The target is Lsr2 from Rhodococcus, or possibly a single domain of it. Its site is a largely helical surface where leucines, isoleucines, prolines and aromatic residues form a hydrophobic patch, with charged and polar side chains alongside.

The target sequence is: MAFQIDLDAIAAKREEELGSADTFPFVFKGQTWNCKDPNEITDTEKFELQDIAPSDLDGIIDFYLGDQADEFRAAGGGTTQIDKALTAWQEHTRDNLGPTRSGKYSNRMQRRSKPR

We start from this 93-residue minibinder: MSSSERIRAFLEEIRRELREAAEEGDRERARRAMETLYDRFEEFRERGEDVEAFARLLRSNEELLELMLRVAHDFDLWRFYSAALLFVAANSR

The binder lays its fifth helix across the patch, with further contacts from helices 2 and 4 and a loop. All structures here are predicted, and the effect of each mutation is inferred from those predictions, not measured. Each variant is made from, and compared with, the best design so far, which I call the parent sequence.

In silico, the D76L variant's affinity declines relative to the parent sequence. Binder D76 sits in the loop before helix 5 and forms a salt bridge with target K46. Leucine only grazes that lysine, and binder S82 also loses its side-chain hydrogen bond to target Y64. The missing charge pair is the likeliest cost.

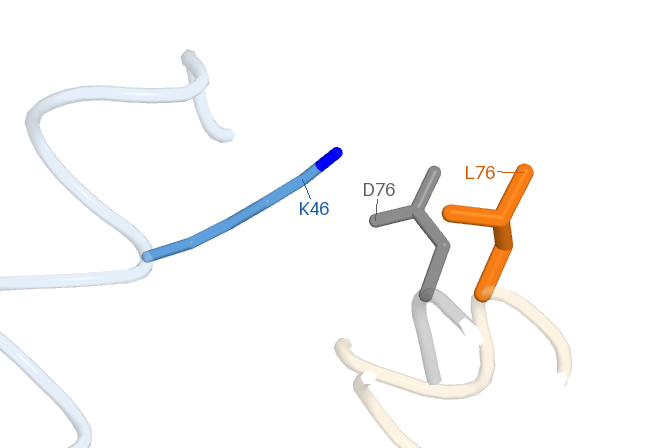
D76L is shown beside target K46, with the old side chain in gray, the new one in orange and the target in blue. These views use one predicted model apiece and draw its polar contacts as dashes; only those that persist from model to model count as bonds in the text.

Following D76K, the complex shows severely impaired predicted binding. The binder can no longer be placed reliably, so there are no new contacts to read. Presumably, turning the attraction to target K46 into a repulsion does more harm than simply removing it. D76 stays.

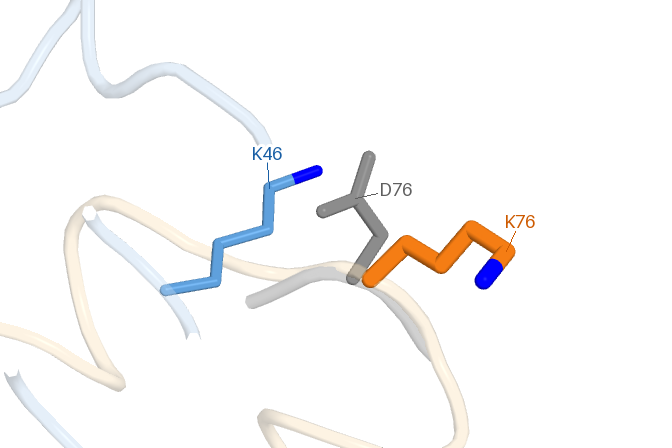
D76K is shown near target K46, with the variant laid onto the parent's pose.

Looking at E35R/D76T/V88I/A89G, the computed verdict is strongly unfavorable. On helix 2, R35 reaches target K114 where the glutamate had no stable partner. On helix 5, I88 rests against target P54, which valine only brushed, while G89 keeps a backbone hydrogen bond to target T79 but loses the alanine's packing. T76 gives up the salt bridge to target K46, and binder D39 and N91 lose their links to target R94 and D83. Losing D76 again is suspicious, but I cannot separate the four mutations.

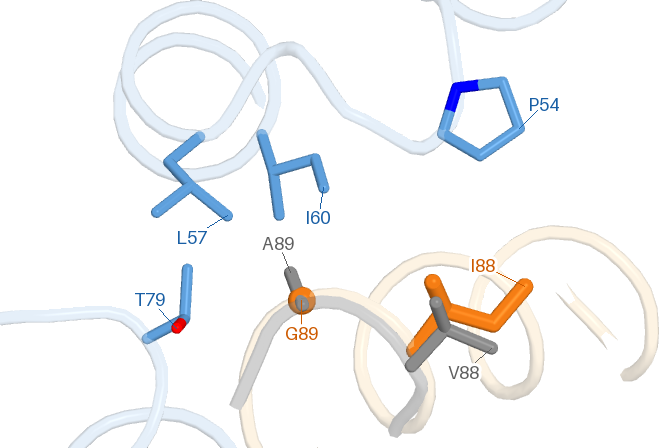
A89G and V88I are shown with target P54, L57, I60 and T79.

With L85I, binding is expected to increase relative to the parent sequence. The leucine on helix 5 lies against target I52 and P54. Isoleucine keeps only P54, but binder V88 now settles onto that proline too, and binder Y38 gains a hydrogen bond to target Q90. The β-branched side chain may let this stretch of helix sit more snugly around the proline. L85I is carried forward.

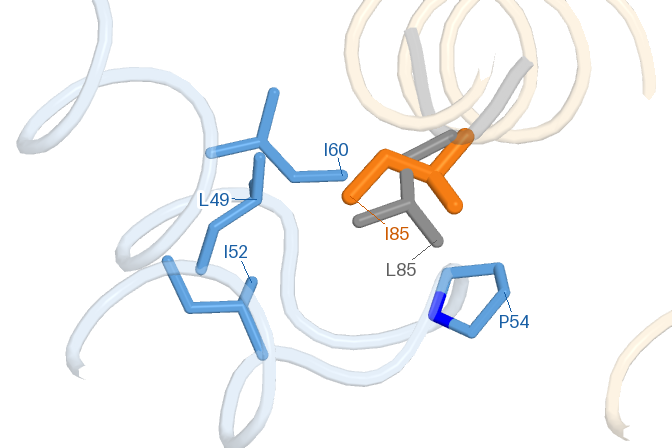
L85I is shown with target L49, I52, P54 and I60.

Judged against the parent sequence, M1P confers essentially no change in predicted binding. Neither residue holds a contact with the target from the binder's N-terminus. A backbone hydrogen bond appears between binder A90 and target T80 without evident benefit, and M1 stays.

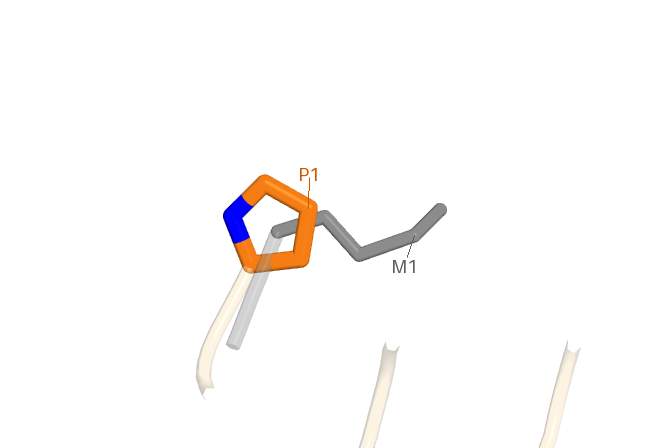
M1P is shown with no target residue close enough to draw.

When it comes to Y38Q/E42K/A89I/A90P, modelled binding gets much worse. In the parent, binder Y38 packs against and hydrogen-bonds to target Q90, binder E42 lies near the like-charged target E91, and the two alanines on helix 5 together cover target T79 and D83. The variant has no trustworthy pose. Proline could distort the helix and isoleucine could crowd a close approach, but no single mutation can be blamed.

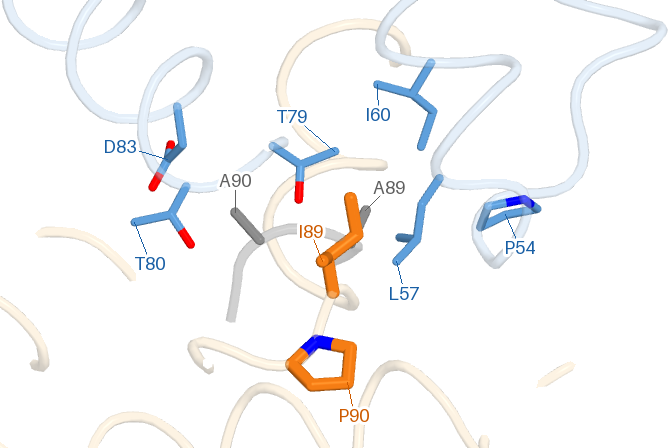
A89I and A90P are shown with target P54, L57, I60, T79, T80 and D83.

The A83H variant's computed affinity is on par with that of the parent sequence. The alanine on helix 5 only skims target Y64 and L86, whereas histidine reaches far enough to lie against target P38, L86 and Q90. Binder Y38 meanwhile loses its hydrogen bond to that same Q90, so the gain and loss may cancel. The histidine is not kept.

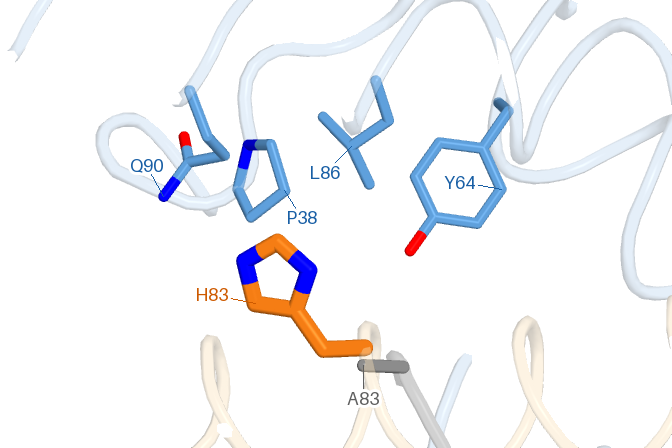
A83H is shown with target P38, Y64, L86 and Q90.

Following S82D, the modelled complex shows greatly impaired binding. S82, on binder helix 5, sits against target L49 and hydrogen-bonds to target Y64 through both backbone and side chain. Aspartate still bonds to the tyrosine but leans on target P38, and the binder shifts: its R79, L86 and N91 lose contact with target P38, T79 and D83, respectively. A carboxylate is probably costly to bury in such hydrophobic surroundings.

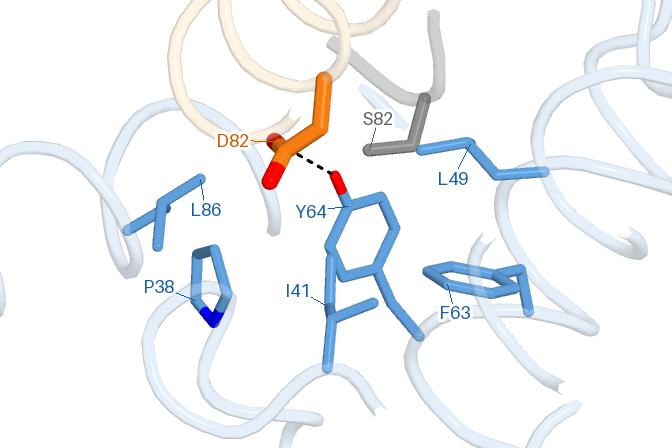
S82D is shown with target P38, I41, L49, F63, Y64 and L86.

For S82Y, the predicted verdict on binding is strongly unfavorable. The ring contacts target P38, I41 and L49, but the serine's hydrogen bonds to target Y64 are gone. The binder moves, and although its Y38 picks up target R94, its W78 comes off target L49 and its R79 off target P38. I read this as a side chain too large for the space, displacing its neighbors. The parent sequence keeps S82.

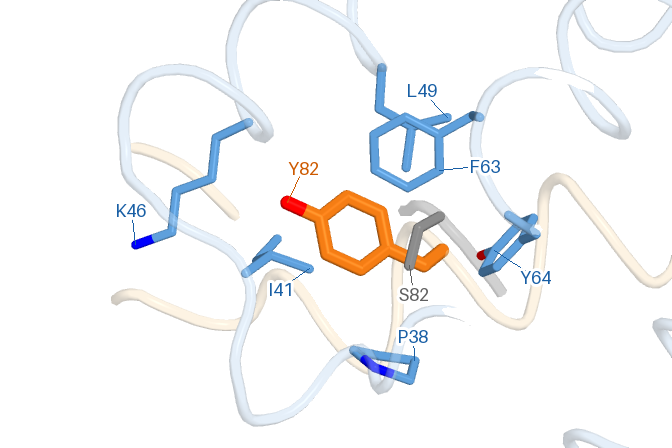
S82Y is shown with target P38, I41, K46, L49, F63 and Y64.

Once S3L/R32E/T36I/V88I is introduced, binding is expected to rise above that of the parent sequence. Binder position 3 on helix 1 and positions 32 and 36 on helix 2 have no persistent target contact before or after. Position 88 stays against target P54, now with a larger hydrophobic side chain. That is a tempting explanation, but the pose also shifts and V88I is not tested alone. All four mutations are carried forward.

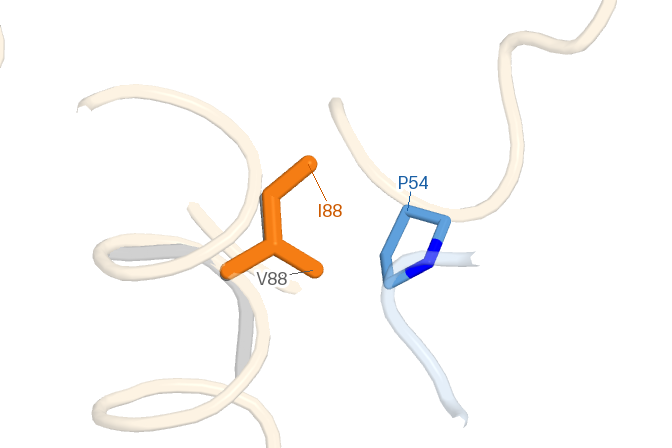
V88I is shown with target P54.

Compared with the parent sequence, L86F confers sharply diminished predicted binding. Binder L86, on helix 5, nestles among target I60, Y64, T79, I82, D83 and L86. With phenylalanine, no dependable arrangement of the complex emerges. Both side chains are hydrophobic, so the likely problem is shape, with a rigid ring too bulky for a pocket that suits leucine.

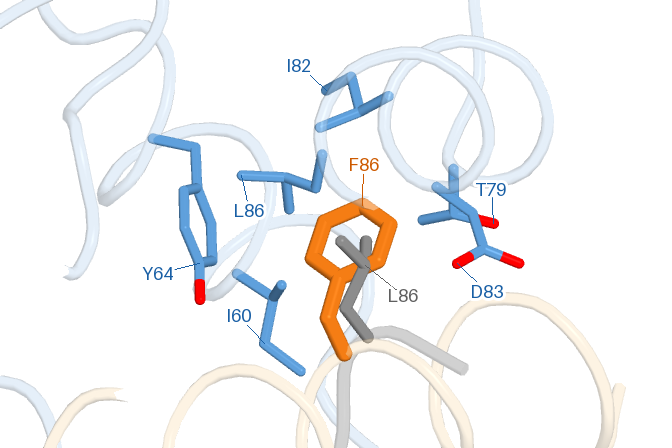
L86F is shown with target I60, Y64, T79, I82, D83 and L86.

As for N91Q, predicted binding stays about where it was. Near the end of binder helix 5, either amide hydrogen-bonds to target D83. The pose adjusts, and the extra methylene seems to be tolerated without adding anything, so N91 remains.

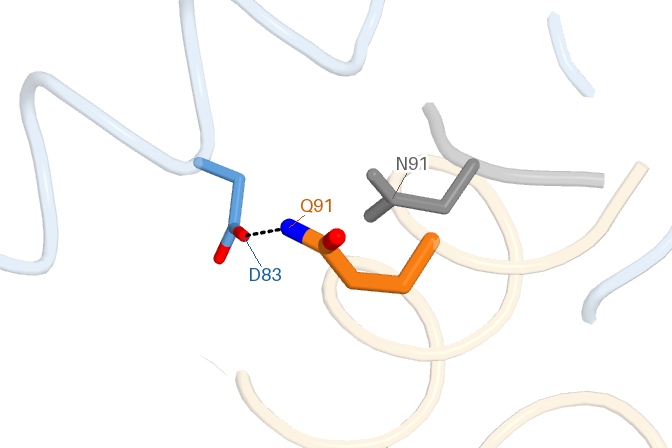
N91Q is shown with target D83.

In silico, the E35G variant's affinity roughly matches that of the parent sequence. The glutamate on helix 2 has no lasting contact, while glycine, in a shifted pose, lightly brushes target L97, G98 and P99. Binder E13 gains a salt bridge to target R112, binder I14 meets target M109, and binder E32 hydrogen-bonds to the backbone of target T100. In exchange, binder Y38 and I85 lose packing against target Q90 and I52, and binder S82 loses a hydrogen bond to target Y64. It looks like an even trade, and E35 stays.

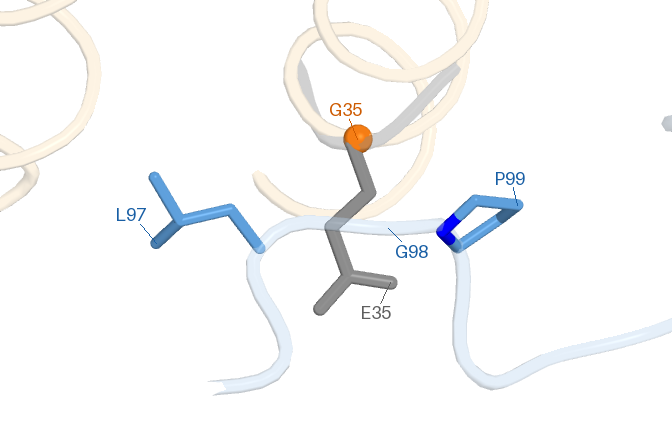
E35G is shown with target L97, G98 and P99, with the parent binder laid onto the new pose.

Following S82A, the complex shows improved predicted binding. Alanine keeps the serine's packing against target L49 and its backbone hydrogen bond to target Y64, giving up the hydroxyl's bond. As the binder resettles, its Y81 hydrogen-bonds to the backbone of target I52 and its I36 meets target M109. Taken with the aspartate and tyrosine results, this suggests that the spot prefers something both small and nonpolar. S82A joins the parent sequence.

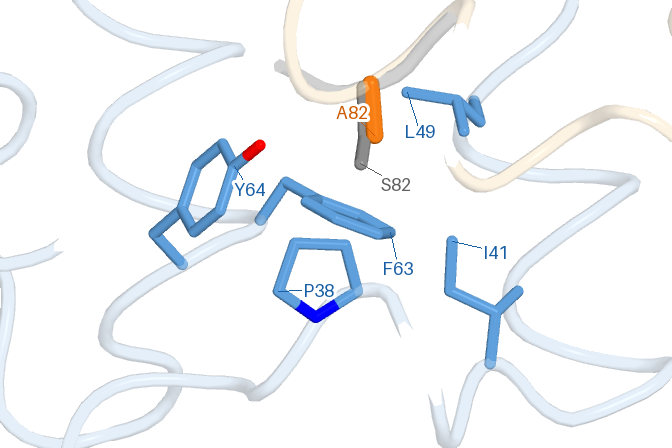
S82A is shown with target P38, I41, L49, F63 and Y64.

Looking at R31A, the computed verdict is neutral. Neither arginine nor alanine engages the target consistently from this position on helix 2, so the charge appears dispensable for the interface. The mutation is not adopted.

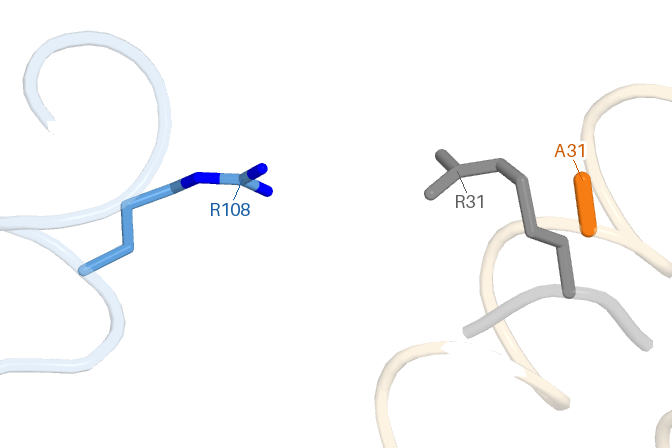
R31A is shown with target R108.

With I85V, binding is expected to decrease relative to the parent sequence. By now binder I85 lies against target I52, P54 and I60. Valine, one carbon smaller, makes only glancing contact with target L49, P54 and I60. Binder Y81 also loses its hydrogen bond to target I52, and binder L86 comes away from target I60. β-branching alone is apparently not enough without isoleucine's reach, so I85 stays.

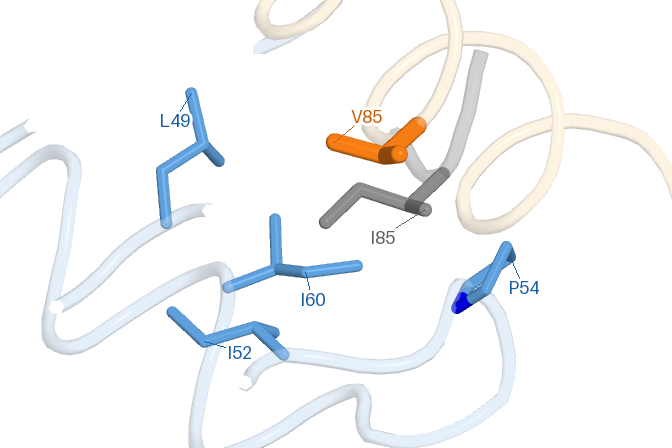
I85V is shown with target L49, I52, P54 and I60.

The best design overall carries S3L/R32E/T36I/S82A/L85I/V88I. Its interface is confidently modelled, and it is predicted to bind far better than the starting design.

Its sequence is: MSLSERIRAFLEEIRRELREAAEEGDRERAREAMEILYDRFEEFRERGEDVEAFARLLRSNEELLELMLRVAHDFDLWRFYAAAILFIAANSR

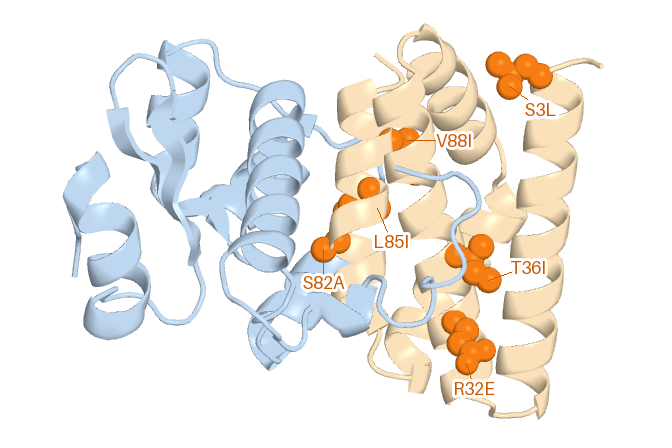
The final complex is shown with the target in pale blue, the binder in pale orange and the side chains that differ from the start as orange spheres.

For this target, the predictions favor a helix whose nonpolar side chains closely match the space available. On the binder, that means alanine at 82 against target L49 and Y64, isoleucine at 85 against target I52, P54 and I60, and leucine at 86 in the pocket around target Y64 and I82. Binder W78 and Y81 on target L49, I88 on target P54, and A89 and A90 on target T79 complete that face, although none is tested alone.

Around the patch, the predictions favor aspartate at binder position 76 to pair with target K46. The best design also retains binder R45 and N91 on target D83, and binder Y38 on target Q90. What they argue against is a hydrophobic or positive residue at binder position 76, an acid or a bulky ring at 82, a shorter side chain at 85 and phenylalanine at 86. Single changes at the periphery make little predicted difference, and extra contacts seem to bring little when they come at the expense of existing ones.